Nanobody variants against a probable chorismate pyruvate-lyase from Acinetobacter baumannii

Target sequence: MRKRQPVLKQEKTLNPELKTWLYASGSLTQQLTELGGGKFSVKPFKEHFQRLTFADSQWMNMPHTHTSWVRETYLYGSDVEPWVKAKSIFPIQSLQKKARIFQHIGSKPIGLFLFQRTTPLCDRRVIRLPEGWTRQSCYTWHGCKFIVQETFLPAFEAFLYQQHDKELL

Starting nanobody (VHH) sequence: DVQLVESGGGLVQPGGSLRLSCVASGFTFSAFLMGWVRQAPGKGLEWVSEIFSMGSTFYADSVKGRFAISRDNAKNTLYLQMNRLKPEDTAVYYCARGEGASFLWDYAGQGTQVTVSS

The predicted pose of the binder on its target:
């Protein structure tokens, strides 16, 4: 469960390098790989159906009674500890329009096919969750809406501070 | 720029085999989820197979046991070995790049035609 808080006060205390990551566009995979010196891996760990939260339903302009498919994933760079915890939220309508048949959800990756040079991003929000600073991205593509939430974990933040200190020396 | 270039398609008889290749450039190939999708005439896109950066593979039920996906990260190349081909495998096959965490496929090549016909 994510919480939304006013960003003005907490964002002012935010490390400038982490703020850059929270608002960055482009491939997080490519960016994390470059930061980690070529090392990157992804480990999905939880998948389930749930109803859209009220906040997500309002952001997506969809009824809060709709069911979504939720996948949670750890992203690793060069550390043993994960750098990012990702949560992808796919309303059933989006899956039915673009995804493979429904019985594949529990055992196979679910994807949207975007044959474009840029990822269509309609809105981004930044919040603080107990686990870390989090960016939320709401995508709209061919009438499909979905949310990707990425929390930058303590190991990532510590790695950024360590890299920043090296550059100052 | 991201580029994905497929090759290896052609005309083959039912029961035959083909090996598709996809050469990638403009990004760190080894970090990305890679996959094959296909589009039969008059149909929508169908996911075929995917391979994660660390080598785990997944297949659509319709091709499991007949197709084998692989990657050579040193050569920035993705492969699809297609065996025991059927007429229903006739399609344009696209190599695609994906974000592993979100499973969004953001780039695809121009495709290579596979035709299975007697």
């Amino acid at each position: 469960m994510r919480k939304r808080q006013p960003v003005l006060k907490q964002e002012k205390t935010l490390n400038p390098e982490l703020k850059t990551w929270l608002y960055a566009s482009g491939s997080l995979t490519q960016q994390l790989t470059e930061l980690g010196g070529g090392k990157f891996s992804v480990k999905p760990f939880k998948e389930h159906f749930q109803r859209l939260t009220f906040a997500d339903s309002q952001w997506m302009n969809m009824p809060h009674t709709h069911t979504s498919w939720v996948r949670e994933t750890y992203l690793y760079g060069s550390d043993v500890e994960p750098w990012v915890k990702a949560k992808s939220i796919f309303p059933i309508q989006s899956l039915q329009k673009k995804a493979r048949i429904f019985q594949h959800i529990g055992s196979k990756p679910i994807g949207l096919f975007l044959f474009q040079r840029t990822t269509p991003l309609c809105d981004r929000r930044v919040i603080r969750l107990p686990e870390g600073w989090t960016r939320q991205s709401c995508y709209t593509w061919h009438g499909c809406k979905f949310i990707v939430q990425e929390t930058f974990l303590p190991a990532f933040e510590a790695f950024l501070y360590q890299q920043h200190d090296k550059e100052l020396l | 720029d991201v580029q994905l270039v497929e090759s290896g398609g052609g005309l083959v008889q039912p029961g035959g085999s083909l090996r598709l290749s996809c050469v990638a450039s403009g990004f760190t190939f080894s970090a990305f989820l890679m996959g094959w999708v296909r589009q039969a005439p008059g149909k929508g896109l169908e996911w075929v197979s995917e391979i994660f950066s660390m080598g785990s593979t997944f297949y659509a039920d319709s091709v499991k046991g007949r197709f084998a996906i692989s990657r050579d990260n040193a050569k920035n190349t993705l492969y699809l070995q297609m065996n025991r081909l059927k007429p229903e495998d006739t399609a344009v096959y696209y190599c695609a790049r994906g974000e592993g965490a979100s499973f969004l496929w953001d780039y695809a090549g121009q495709g290579t035609q596979v035709t299975v016909s007697s």

The site on the target spans a helix bearing Thr29 and Gln30, strands bearing Arg71, Leu75 and Glu150, and a loop from Lys108 to Arg117. The binder's CDR1 meets the helix, its framework residues Val37, Leu45 and Trp47 cover target Phe113, and its 99–108 segment reaches all three regions. Numbering is sequential along each chain and follows no antibody scheme. All structures and binding effects here come from computation, not measurement.

1. G100A+A101S is predicted to be favorable relative to the starting design. Binder Gly100 only grazes target Thr29 and Val42, whereas Ala100 makes a backbone hydrogen bond to Thr29 and rests against Phe40. Binder Ser101 keeps alanine's contact with target Leu75. The added methyl at 100 may fill hydrophobic space, though the two mutations are not tested apart. This variant becomes the incumbent, the design on which further mutations are made.

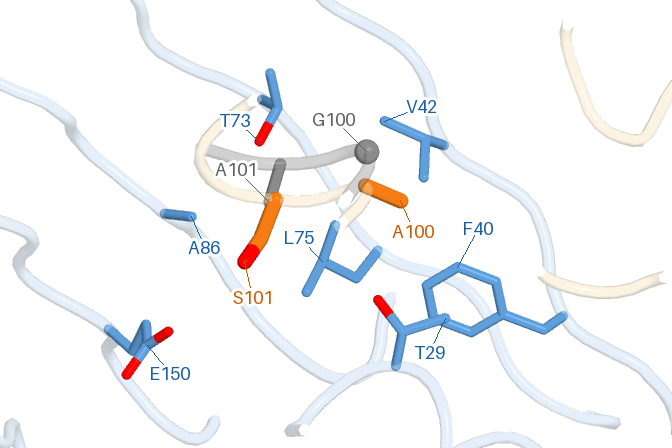
G100A and A101S near target Thr29, Phe40 and Leu75, with old side chains gray, new ones orange and target residues blue. Only one of the repeated predictions is pictured each time, with dashes for its possible hydrogen bonds; some don't hold up in repeat predictions, and the text doesn't count them.

2. The E99N+F103R+D106S form is predicted to perform far worse than the incumbent. It has no reliable pose, so only the old contacts offer clues. Binder Glu99 hydrogen-bonds to target Ser27, Thr29 and the Leu28 backbone, which a shorter, neutral asparagine may do poorly. Binder Phe103 lies against target Arg71, where another arginine could be repelled. Binder Asp106 pairs with target Gln116 through backbone atoms, leaving serine's effect unclear.

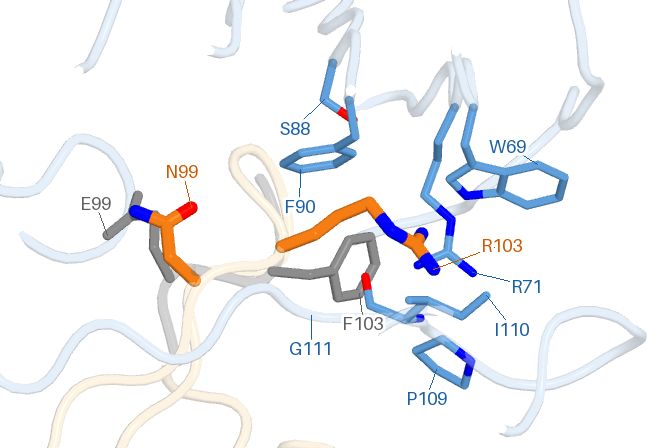
F103R and E99N laid onto the incumbent's pose, with target Arg71, Phe90 and Ile110.

3. Incorporating F27Y+S101E is expected to reduce affinity. In CDR1, either aromatic ring at 27 only brushes target Gln30. Binder Glu101 keeps target Leu75, adds Ala86 and makes a backbone hydrogen bond to Ser88, but brings its negative charge close to Glu150. Binder Glu99 also loses its packing against target Thr29. Repulsion plausibly outweighs the added contacts, and the incumbent stays.

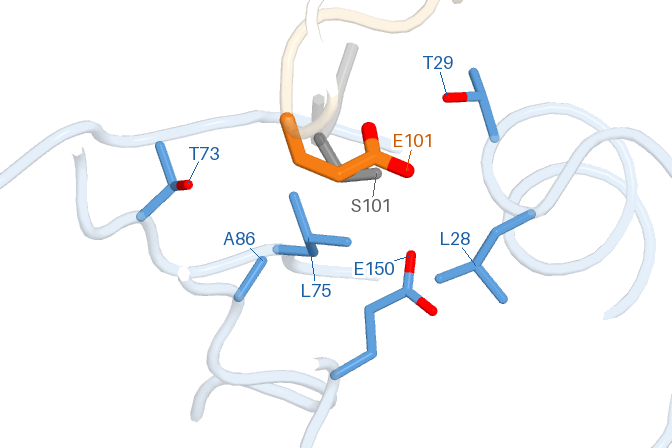
S101E among target Leu75, Ala86 and Glu150.

4. Following T28S+L104K, the modelled complex is less stable, and its geometry is uncertain. In the incumbent, CDR1 Thr28 hydrogen-bonds to target Gln30 and touches Thr33, while binder Leu104 nestles among target Phe90, Leu112, Leu114 and Phe146. Serine preserves the hydroxyl, but lysine would carry a charge into an oily pocket, making it the likelier cause. Neither is kept.

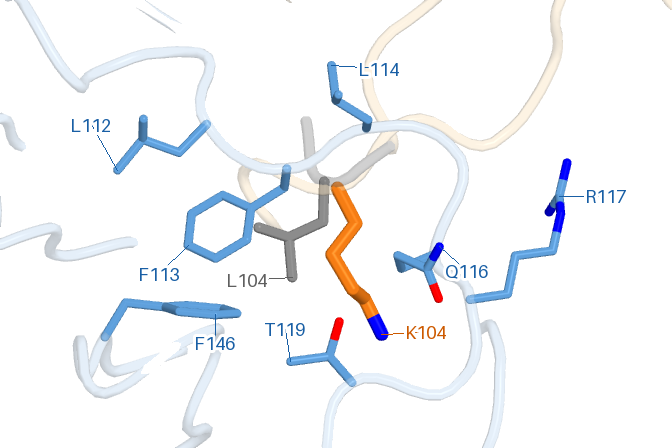
L104K beside target Leu112, Leu114 and Phe146.

5. F32Y+S101T+F103A has essentially no predicted effect. CDR1 Tyr32 keeps target Thr29 but gives up Ser27 and Gln30. Binder Thr101 retains target Leu75, adds Ala86 and hydrogen-bonds to Glu150. Binder Ala103 touches target Phe90 in place of Arg71, Thr73 and the Leu112 backbone. Elsewhere, CDR2 gains packing against target Val42 and Pro44, while binder Thr28 loses its bonds to target Gln30 and binder Trp47 leaves target Phe113. Gains and losses seem to cancel, and the incumbent stays.

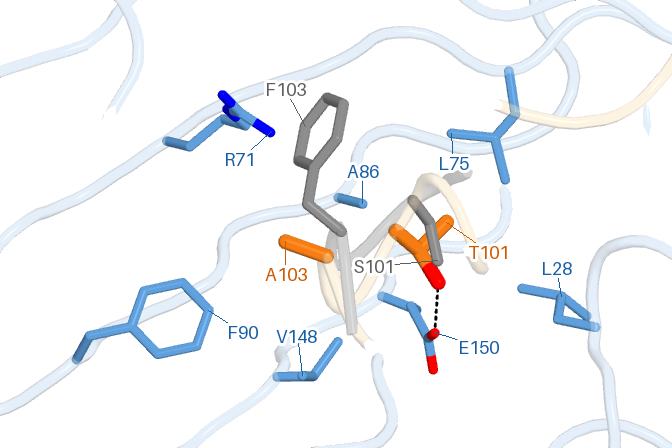
S101T and F103A with target Arg71, Leu75, Phe90 and Glu150.

6. The F103Y form is computed to perform on a par with the incumbent and is not adopted. Binder Tyr103 keeps the packing against target Arg71 and the backbone hydrogen bond with Leu112, losing only Thr73. Either ring appears to suit the arginine's side chain, and the added hydroxyl finds no evident partner.

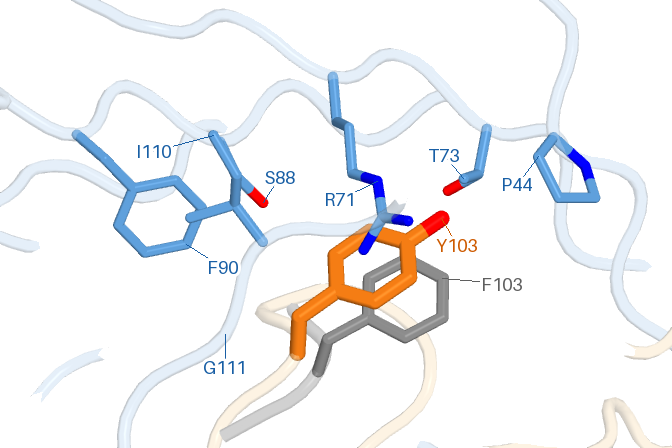
F103Y next to target Arg71 and Thr73.

7. Incorporating E99H+Y107H is predicted to reduce affinity sharply, and no dependable pose emerges. Binder Glu99 accepts hydrogen bonds around target Ser27, Leu28 and Thr29, at the start of a helix, where exposed backbone amides generally welcome a carboxylate. Histidine would mimic this poorly. Binder Tyr107 lies against target Arg117 and hydrogen-bonds to its backbone, so either replacement could contribute.

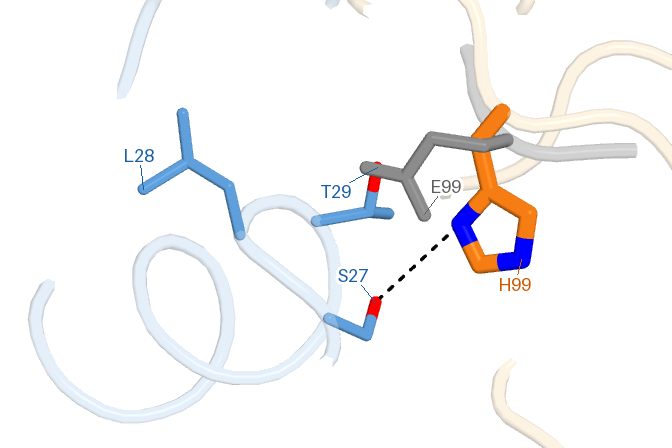
E99H facing target Ser27, Leu28 and Thr29.

8. Following F32T+Y59E+F103W, the modelled complex is far less stable, and the binder cannot be placed with confidence. Threonine removes the CDR1 ring that covers target Ser27, Thr29 and Gln30. CDR2 Tyr59 makes a backbone hydrogen bond to target Lys108, which glutamate could in principle retain. Binder Trp103 may be too bulky beside target Arg71 and Thr73, but these effects cannot be separated.

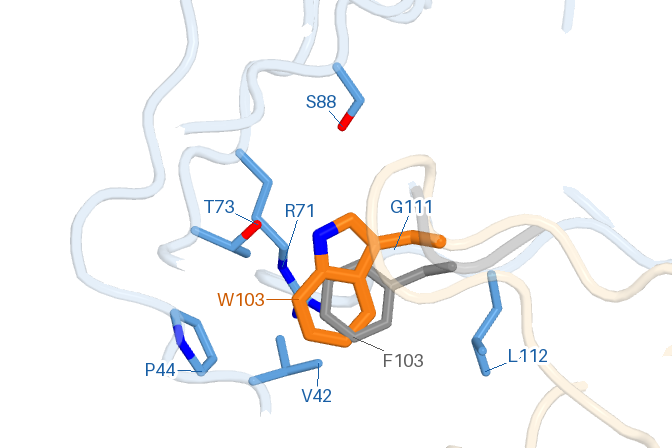
F103W near target Arg71, Thr73 and Leu112.

9. S101K+L104W is predicted to be strongly unfavorable. With no trustworthy pose, the new contacts are unknown. Binder Lys101 might pair with target Glu150, but it is much longer than the serine that fits against target Leu75. Tryptophan may overfill the space binder Leu104 occupies among target Phe90, Leu112, Leu114 and Phe146. Crowding is plausible at either position.

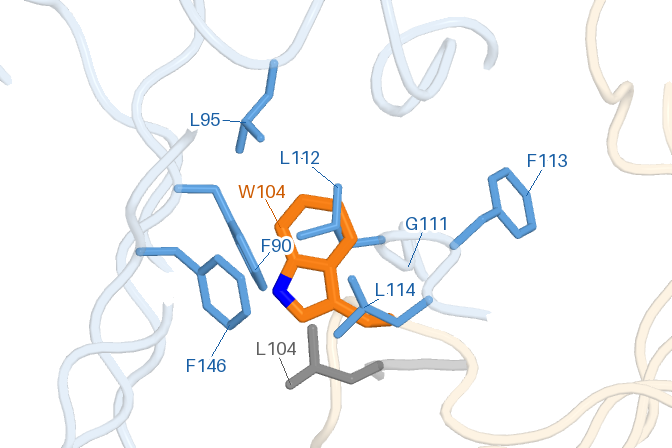
L104W laid onto the incumbent's pose, among target Phe90, Leu114 and Phe146.

10. The W105V form is predicted to perform better than the incumbent and replaces it. Binder Trp105 touches target Gly111 and Phe113, with backbone hydrogen bonds to Leu112 and Leu114. Val105 keeps the Leu114 bond and packs against Phe113, Leu114 and Phe115. Binder Trp47 now reaches target Gly111, and binder Ser101 gains a backbone hydrogen bond to target Ser88. A compact, branched side chain apparently sits better along this hydrophobic loop.

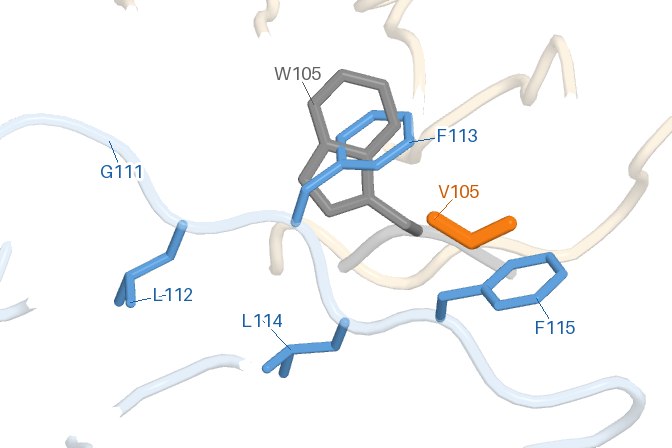
W105V along the target loop from Gly111 to Phe115.

11. Incorporating T28S+F52M+A100M is expected to boost affinity greatly, and this variant becomes the incumbent. Binder Met100 keeps the backbone bond to target Thr29 and extends its packing from Phe40 to Thr29 and Val42. CDR1 Ser28 holds target Gln30 but releases Thr33, while CDR2 Met52 gives up target Arg71 and finds no lasting partner. Binder Tyr94 gains target Phe115. Against this, binder Leu104 leaves target Tyr139, binder Val105 loses its backbone bond, and binder Glu99 nears the like-charged target Glu150. Fuller hydrophobic packing at 100 is a plausible explanation, although no variant isolates it.

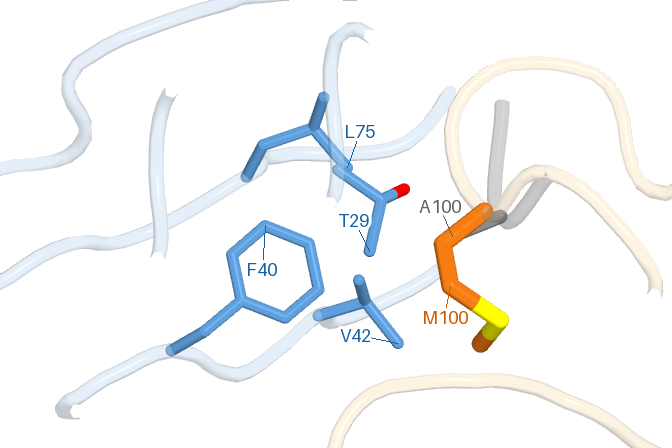
A100M among target Thr29, Phe40, Val42 and Leu75.

12. Following M100S+D106T, the computed complex is far less stable and lacks a credible pose. A small, polar serine is unlikely to replace binder Met100 against target Thr29, Phe40 and Val42. Binder Asp106 only skims target Ser27 and Gln116 in this incumbent, so lost packing at 100 is the simpler reading, though threonine could also reshape the segment.

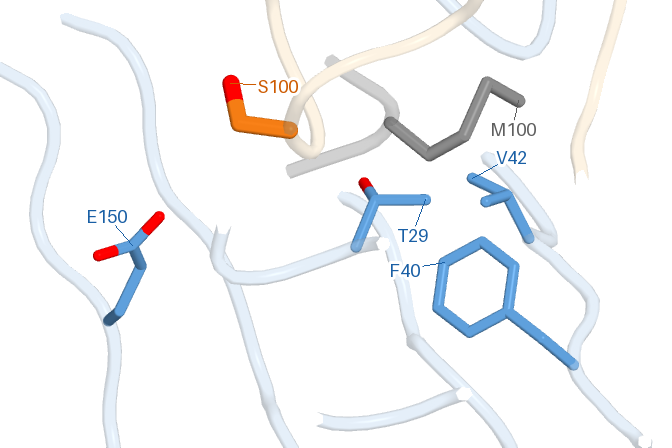
M100S near target Thr29, Phe40 and Val42.

13. S28E+V105I+D106Y is strongly unfavorable in the prediction, with no well-defined binding geometry. Every mutation adds bulk. Glutamate may disturb the hydrogen bonds from binder Ser28 to target Gln30, isoleucine may crowd target Phe113 and Leu114, and tyrosine needs room where binder Asp106 makes only glancing contact. No one of them can be singled out.

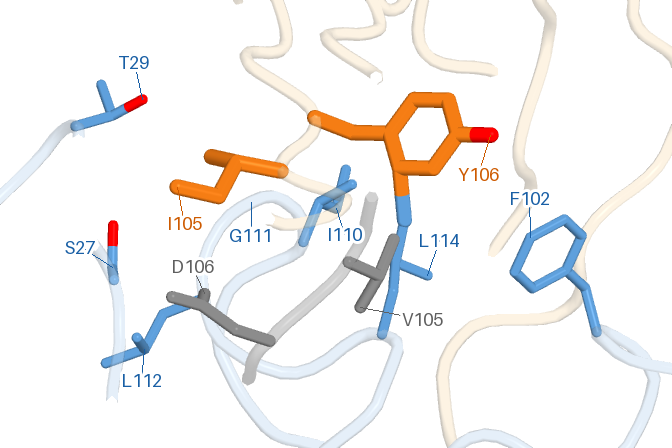
V105I and D106Y with target Ser27, Leu112 and Leu114.

14. The E50R form is predicted to perform far worse than the incumbent. CDR2 Glu50 rests against target Phe113, whereas Arg50 merely grazes target Gly106. Binder Ala31 loses target Phe40, and binder Glu99 loses its packing and hydrogen bond with target Leu28. New backbone bonds from binder Met100 and Ser101 to target Arg71, and contact between binder Leu104 and target Tyr139, do not compensate. The longer, oppositely charged side chain seems to unsettle even distant parts of the interface.

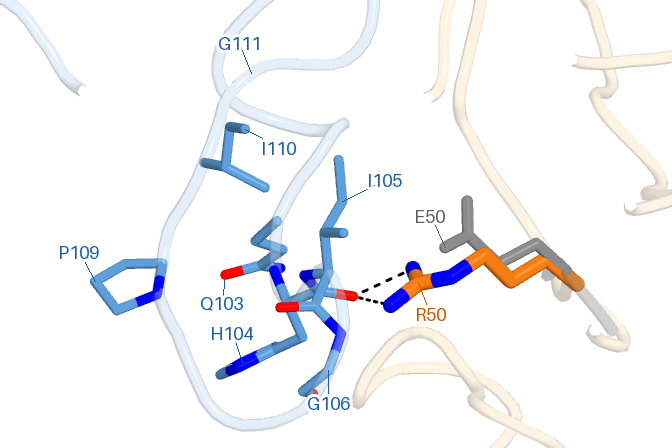
E50R near target Gly106, Pro109 and Ile110.

15. Incorporating V105W is expected to reduce affinity greatly. Binder Trp105 keeps target Phe113 but exchanges Leu114 for Leu112, and the pose shifts. Binder Leu33 and Glu50 come away from target Phe113, and binder Tyr94 from target Phe115. Together with variant 10, this suggests that the large indole keeps the binder from settling against the loop.

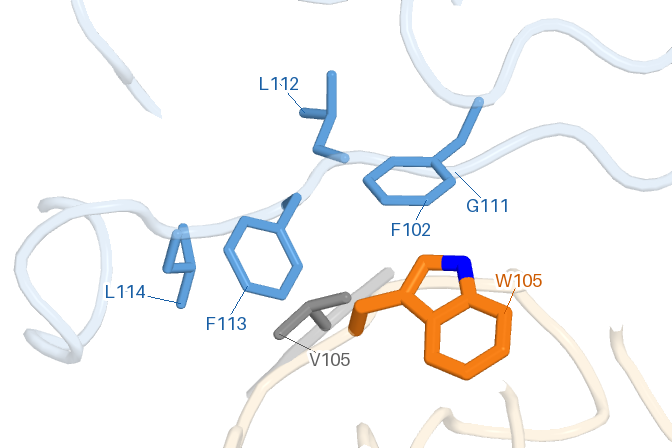
V105W beside target Leu112, Phe113 and Leu114.

The best design overall is variant 11, which carries T28S+F52M+G100M+A101S+W105V relative to the start. It is predicted to bind far better than the starting nanobody, and its interface is modelled with confidence.

Final sequence: DVQLVESGGGLVQPGGSLRLSCVASGFSFSAFLMGWVRQAPGKGLEWVSEIMSMGSTFYADSVKGRFAISRDNAKNTLYLQMNRLKPEDTAVYYCARGEMSSFLVDYAGQGTQVTVSS

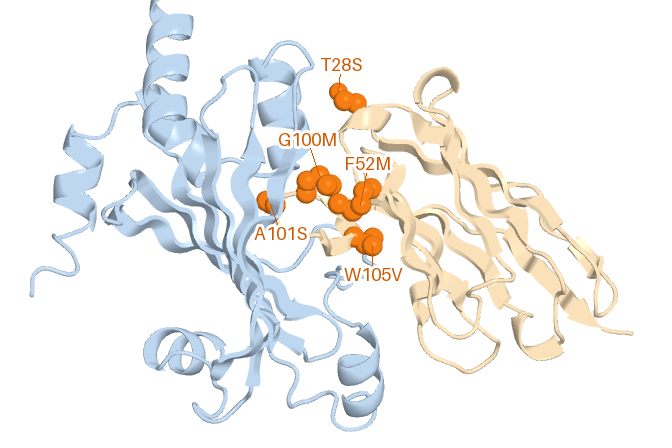
The final complex, with the target pale blue, the binder pale orange and side chains that differ from the start as orange spheres.

The predictions favor a binder that combines a polar anchor on the target's helix with hydrophobic side chains sized to their surroundings. Binder Glu99 supplies the anchor at target Ser27 to Thr29, supported by Phe32 and a small hydroxyl residue at 28. The favored packing places binder Met100 against target Phe40 and Val42, binder Leu104 against target Phe90 and Leu114, and a compact Val105 on the target loop. Binder Leu33, Val37, Leu45, Trp47, Glu50 and Tyr94 cover that loop's Phe113 and Phe115. A small hydroxyl residue at binder 101 suits target Glu150, and binder 103 accepts phenylalanine or tyrosine.

The predictions most clearly disfavor tryptophan at binder 105 and arginine at 50, each tested alone. Combined mutations argue more tentatively against replacing Glu99, shrinking Met100, putting a long charged residue at 101, or adding charge or bulk at 104.